Side-chain replacements in a nanobody against ribosomal protein uL18

The target is uL18, a protein of the large ribosomal subunit. The site in question is a helical surface together with its neighbouring loops.

Target sequence: MNKLSSNSGRIQRKRRVRAKISGTASRPRLAVFKSLKSIYAQVIDDTIGKTLASAKLSDLKKASNTVDGAKQVGKLIAEKCIALKIVSVTYDRAGYRYHGKVKALAEGAREGGLQF

Starting nanobody: QVQLQESGGGLVQAGGSLRLSCAASGRTSSILLTGWYRQAPGKEREFVATIFVLGTAYYADSVKGRFTISRDNAKNTVYLQMNSLKPEDTAVYYCAAVVRSTRASIYDPRYYNYWGQGTQVTVSS

The two are predicted to dock like this:
Amino acid sequence: MNKLSSNSGRIQRKRRVRAKISGTASRPRLAVFKSLKSIYAQVIDDTIGKTLASAKLSDLKKASNTVDGAKQVGKLIAEKCIALKIVSVTYDRAGYRYHGKVKALAEGAREGGLQF
Amino acid sequence: QVQLQESGGGLVQAGGSLRLSCAASGRTSSILLTGWYRQAPGKEREFVATIFVLGTAYYADSVKGRFTISRDNAKNTVYLQMNSLKPEDTAVYYCAAVVRSTRASIYDPRYYNYWGQGTQVTVSS
């Protein structure tokens, strides 16, 4: 019977796990998370398993779950990082495609002063 | 480029209040944060407070609870409300802005790209 194989999908997933971006104290990982109603970001030092900063839509007075709201979350996480003397990060899209809100968050973070 | 102009300095009795203003002109949309430093005679410039474009503010320990930094984005102006002033607050107060983040140190004056001319605050005992 005809069933499409998913082996290549599993192999690609295993390769992405091995290529996973890892954050350090000097260049922590900027991870994005999306849900149905929100978008948020964390900056993580993976060497000690600690979240150094986070930002979400509800931290902003007039932000909605839109491209503009995501950009503002990006600016906010950048402000928090800079206050912690963090300018350089590695961006972790967490498996999302680089467009829409994920792209807007990254653009906001760069406009707010993060380098990646 | 950005220009910064401080105002609101002067002479005040201990326990009194002053409000400093820092008006920004030029390419103000590129400002990432704006802050205040102060310098007493014979001393190095000392961080006082800074505020980011989205309103997050940070203070030196010596002024926490007494000073409040705020911003009016429509006027491109940052304010420093100074309450419960002490003689040791006497200094020239400088407004400073960051346009480009080349170093991660809001407490290091070398991080700030643009500076005002300063305004004198004198607190008499």

Residues are numbered sequentially along each chain, not by an antibody scheme. All structures and effects on binding are computed predictions rather than measurements.

At the start, the binder's CDR2 loop lies against a target helix: F52 meets target E79 and I82, L54 meets K75, L76 and E79, and Y58 meets A83. From CDR3, I106 covers target I82 and A83, Y111 touches I82, and S101, A104 and Y107 reach target loop residues G113, V87 and K85, respectively. Each round alters the best design so far, the incumbent, and is judged against it.

Round 1. The predicted binding outlook for L32Q is negative. L32, in CDR1, only grazes target E111 and G112, yet with glutamine there the binder cannot be placed reliably. A nonpolar side chain may suit this edge of the site better than an amide. The starting design remains the incumbent.

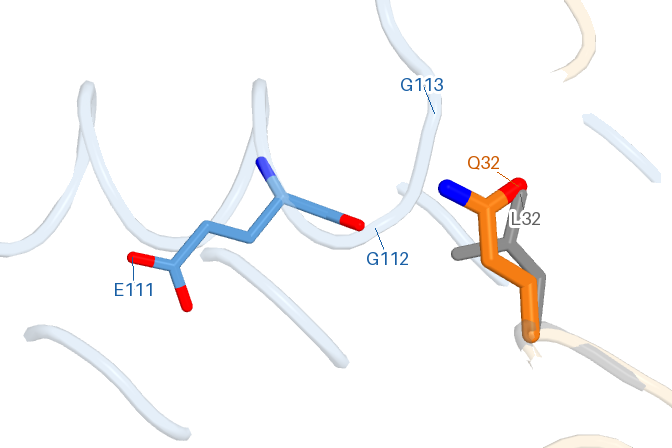
L32Q, laid onto the earlier design's pose, with the old side chain gray, the new one orange, and target E111, G112 and G113 blue. These views use one predicted model apiece and draw its polar contacts as dashes; the discussion ignores those that don't recur across predictions.

Round 2. The pair F52L and Y58F merits a look because it is predicted to impair binding. The original CDR2 rings cover target E79, I82 and A83, whereas the variant has no dependable binding arrangement. Either the lost ring at 52 or the lost hydroxyl at 58 could be responsible, and neither replacement is kept.

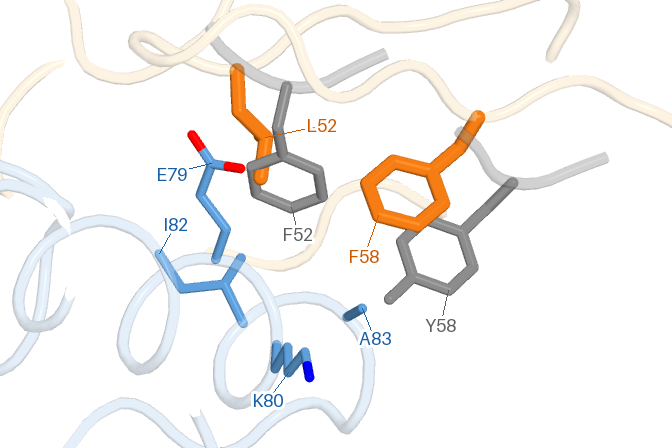
F52L and Y58F beside target E79, K80, I82 and A83.

Round 3. Consider the Y111F variant: it is predicted to bind far better. Both rings at this CDR3 position rest on target I82, and binder S101 now reaches I82 too. Removing the hydroxyl plausibly makes a better match to that hydrophobic side chain. Y111F enters the incumbent.

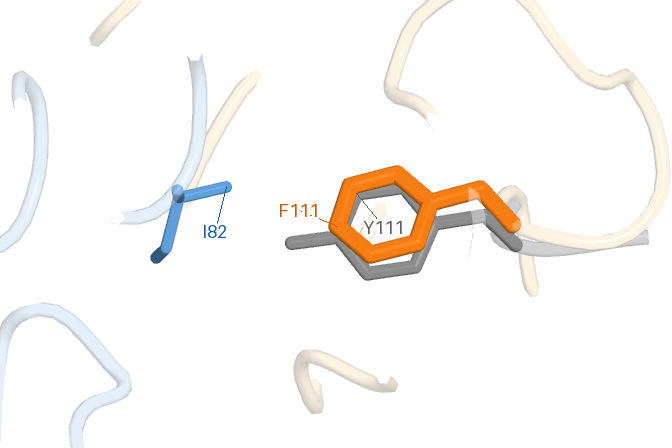
Y111F beside target I82.

Round 4. Bearing S105F, the binder is expected to bind far less strongly. Phenylalanine lies against target K85, as the CDR3 serine does, but binder F52 loses target A83, and binder S101 loses both I82 and its hydrogen bond to the G113 backbone. The bulky ring may shift how the loops sit. The incumbent stands.

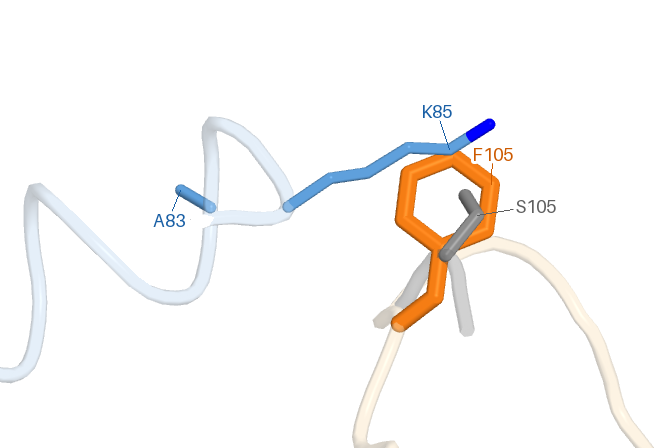
S105F near target A83 and K85.

Round 5. S105D with I106M deserves attention because it weakens predicted binding. In CDR3, D105 adds a salt bridge to target K85, while M106 keeps A83 but gives up I82. Binder A104 gains target K85 and V87, yet F52 and S101 suffer the same losses as in round 4. The charge pair apparently cannot offset poorer packing on the helix, although the replacements cannot be judged separately. Both are dropped.

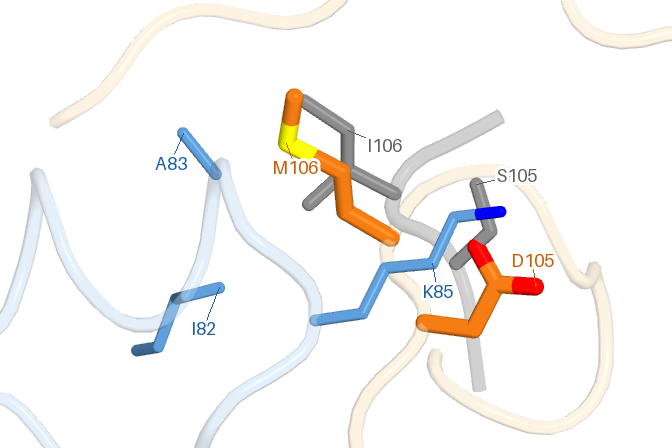
S105D and I106M with target I82, A83 and K85.

Round 6. Take the L54F variant: it is modelled as binding far worse. This CDR2 leucine sits against target K75, L76 and E79 and makes a backbone hydrogen bond to E79. Phenylalanine preserves all of this and adds L60 and Q72, so lost contacts do not explain the result. A rigid ring may simply fit less comfortably, and leucine stays.

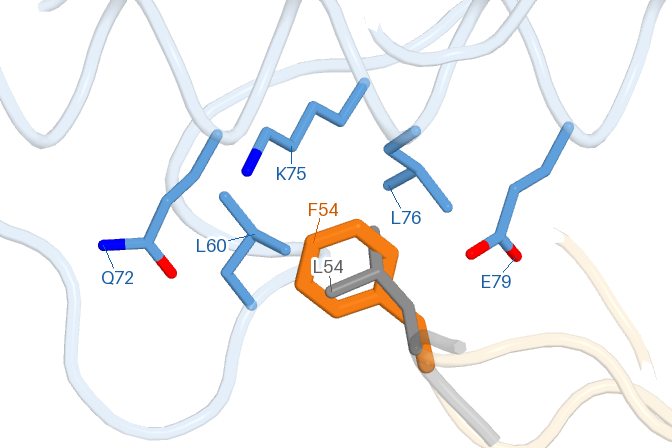
L54F among target L60, Q72, K75, L76 and E79.

Round 7. For S101A, the computed binding outlook is positive. The CDR3 serine touches target I82 and V87 and hydrogen-bonds to the G113 backbone, while alanine retains only I82. Perhaps that bond does not repay the cost of taking a hydroxyl out of water, which would also make its loss a doubtful explanation for rounds 4 and 5. S101A joins Y111F in the incumbent.

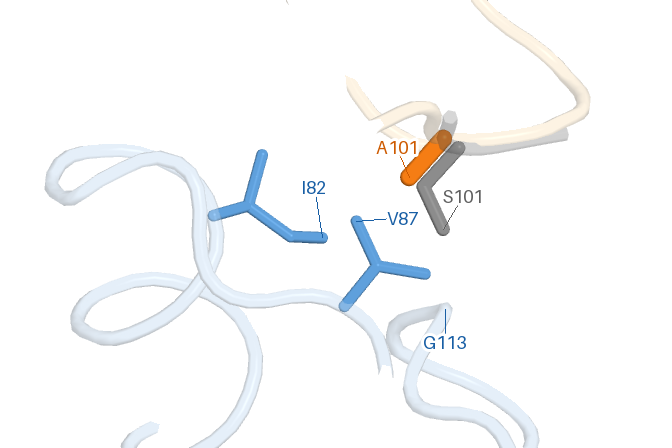
S101A with target I82, V87 and G113.

Round 8. The pair F111L and N113Q merits a look because it improves predicted binding. In CDR3, L111 gives up the ring's contact with target I82, and position 113 has no lasting target contact before or after. Elsewhere, binder A101 gains target V87 and binder S105 gains K85. The loop may settle differently, but neither replacement can be credited alone. The incumbent now carries S101A, L111 and N113Q.

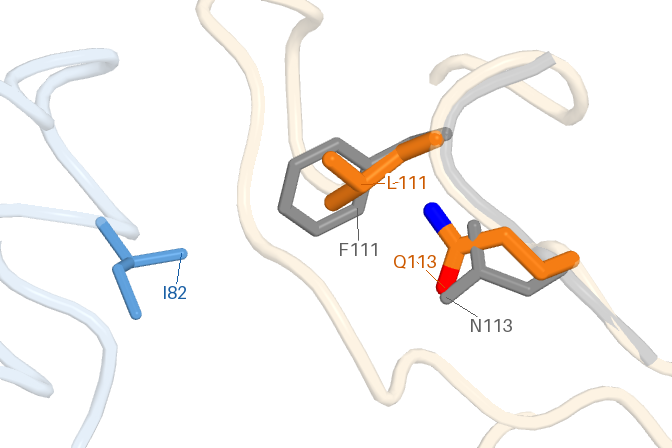
F111L and N113Q, shown with target I82.

Round 9. Consider the variant with V53S and L54V: it is predicted to bind far worse. Both CDR2 positions lose their backbone hydrogen bonds to target E79, and the shorter V54 reaches only K75. Binder T56 gains a hydrogen bond to E79, but F52 and Y58 part from target A83, and S105 from K85. Together the replacements seem to unseat CDR2, and both are discarded.

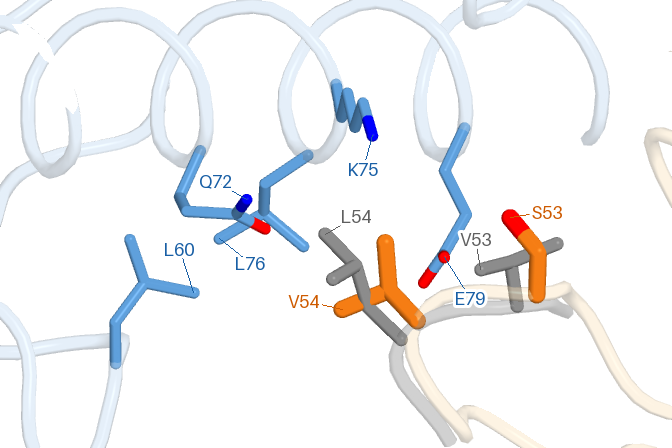
V53S and L54V near target L60, Q72, K75, L76 and E79.

Round 10. Bearing L54W, the binder is expected to hold the target far less strongly. Tryptophan keeps target K75, E79 and the backbone hydrogen bond, while trading L76 for Q72. As with phenylalanine, an aromatic ring appears to be a poor shape for this stretch of helix. The incumbent is unchanged.

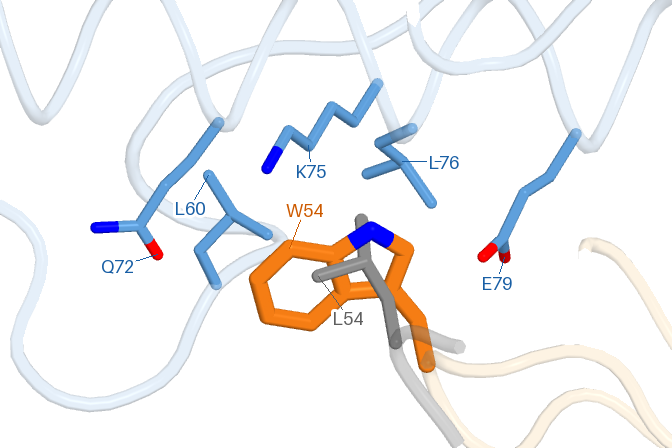
L54W among target L60, Q72, K75, L76 and E79.

Round 11. The predicted binding outlook for A104Y is about neutral. Alanine and tyrosine alike only brush target K85, suggesting that this CDR3 position has room for a ring but offers it little to grip. The incumbent retains alanine.

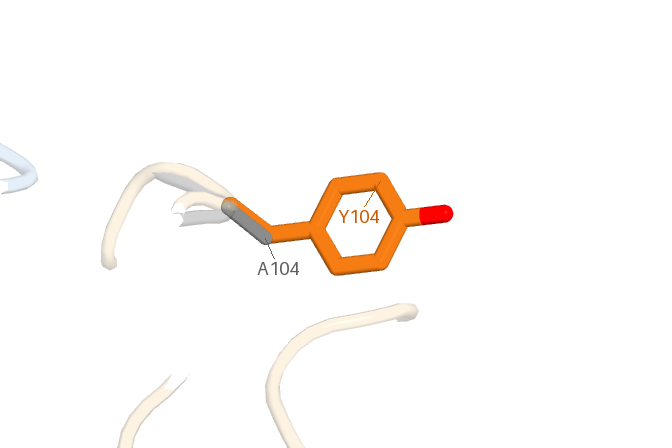
A104Y, with no target residue close enough to be drawn.

Round 12. F52R is instructive because it greatly impairs predicted binding. In the incumbent, this CDR2 phenylalanine spans target E79, I82 and A83; with arginine, no trustworthy complex emerges. Although arginine could in principle pair with E79, its charge probably suits the nonpolar I82 and A83 poorly. F52 stays.

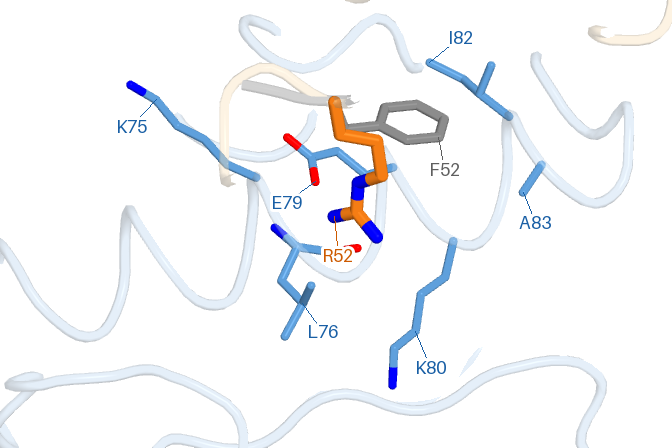
F52R, laid onto the earlier design's pose, with target K75, L76, E79, K80, I82 and A83.

Round 13. Take the L32Y variant: its computed binding is far worse. The CDR1 leucine now rests on target G112 and G113. Tyrosine keeps both and reaches I82, but binder S105 loses target K85 and binder I106 loses A83. The larger side chain may gain its contact by displacing CDR3, and it is not kept.

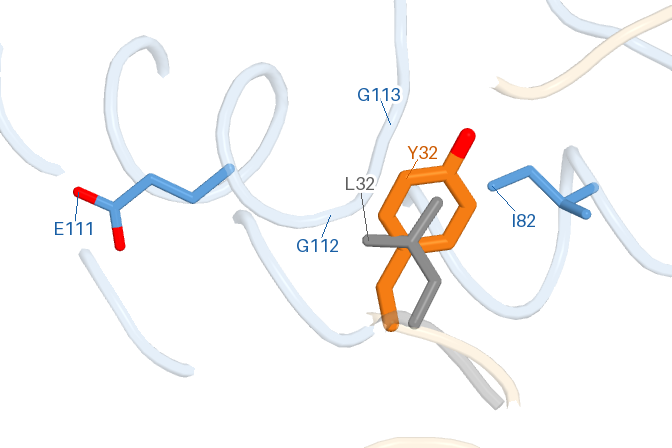
L32Y with target I82, E111, G112 and G113.

Round 14. Carrying L54K, the binder is predicted to bind far less strongly. Leucine's contacts with target K75, L76 and E79 give way to a placement too uncertain to interpret. A positive charge in CDR2 beside K75 and the nonpolar L76 is plausibly unfavorable, despite the nearby E79. The incumbent stands.

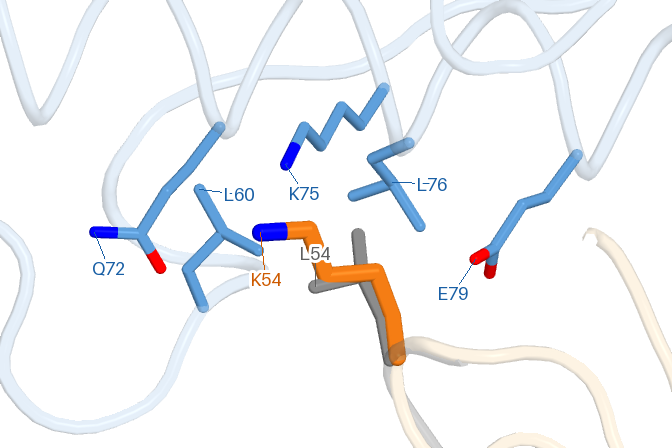
L54K, laid onto the earlier design's pose, with target L60, Q72, K75, L76 and E79.

Round 15. For T102P, the modelled binding outlook is negative. Either residue only skims target V87, but with proline, binder A101 loses V87 and binder I106 loses A83. Proline restricts the backbone and may bend CDR3 away from its preferred shape. Threonine is retained.

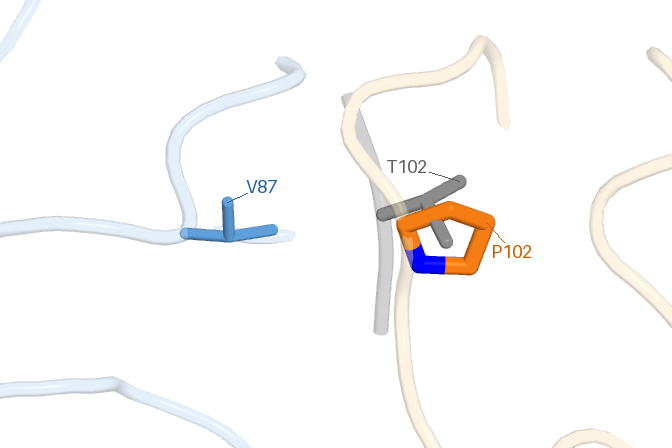
T102P near target V87.

Round 16. Y58S with R103D deserves attention because it lowers predicted binding. In CDR2, serine no longer holds the tyrosine's contact with target A83. In CDR3, arginine's hydrogen bond to the target S26 backbone disappears, and aspartate merely grazes K85 and V87. Binder A101 also loses V87. Either replacement could account for the decline, and neither is carried forward.

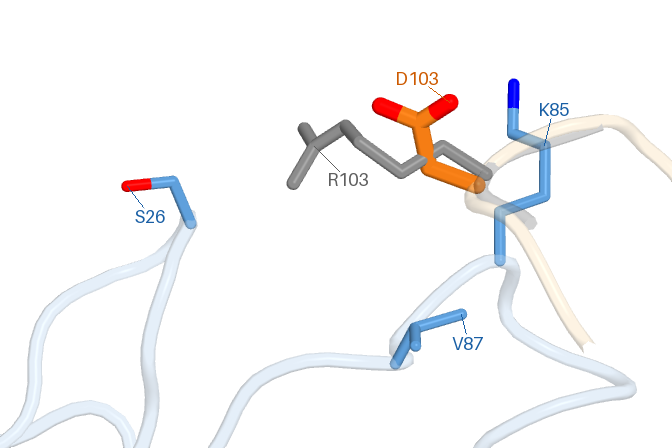
R103D with target S26, K85 and V87.

Round 17. Consider the L54M variant: it is expected to bind about as well as the incumbent. Methionine keeps target K75, E79 and the backbone hydrogen bond, and exchanges L76 for Q72. Tryptophan makes the same exchange and fares far worse, so side-chain shape and flexibility probably matter more than the L76 contact itself. Leucine stays.

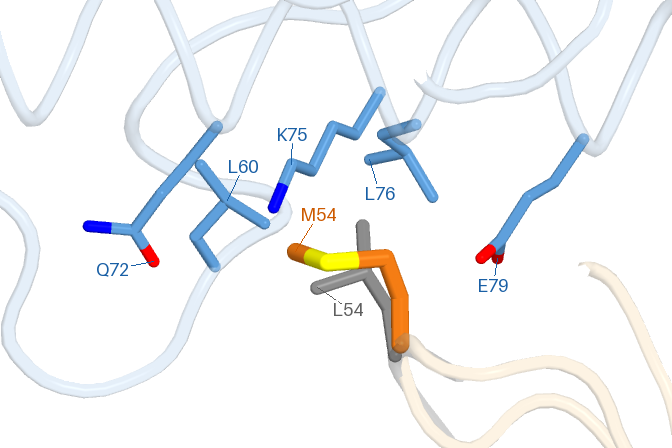
L54M among target L60, Q72, K75, L76 and E79.

The best design overall is the incumbent from round 8, which differs from the start by S101A, Y111L and N113Q. It is predicted to bind far better than the starting nanobody, and its interface is modelled with confidence.

Final sequence: QVQLQESGGGLVQAGGSLRLSCAASGRTSSILLTGWYRQAPGKEREFVATIFVLGTAYYADSVKGRFTISRDNAKNTVYLQMNSLKPEDTAVYYCAAVVRATRASIYDPRLYQYWGQGTQVTVSS

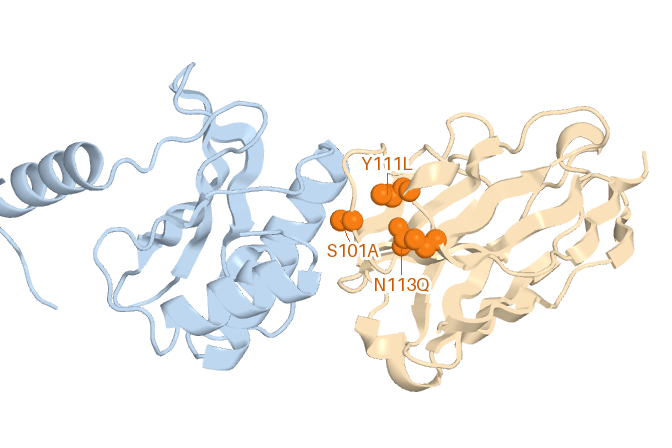
The whole final complex, with the target pale blue, the binder pale orange, and side chains that differ from the start as orange spheres.

The predictions favor a binder that covers the target helix from K75 to A83 with well-fitted, mostly nonpolar side chains. In CDR2, this means phenylalanine at 52 over target E79, I82 and A83, leucine or methionine at 54, and backbone hydrogen bonds from 53 and 54 to E79. Binder Y58 on A83 and I106 on I82 and A83 complete the cover, although they are tested only in paired replacements.

Around the helix, the predictions favor leucine at binder position 32 against target G112 and G113, alanine at 101 against I82 and V87, and a small serine at 105 against K85, with R103 reaching the S26 backbone. Position 111 does better without tyrosine's hydroxyl, as phenylalanine or as leucine paired with Q113.

They disfavor arginine at 52, lysine or aromatic rings at 54, glutamine or tyrosine at 32, proline at 102 and a bulky ring at 105. On this surface, preserving the fit of the loops appears to count for more than adding contacts.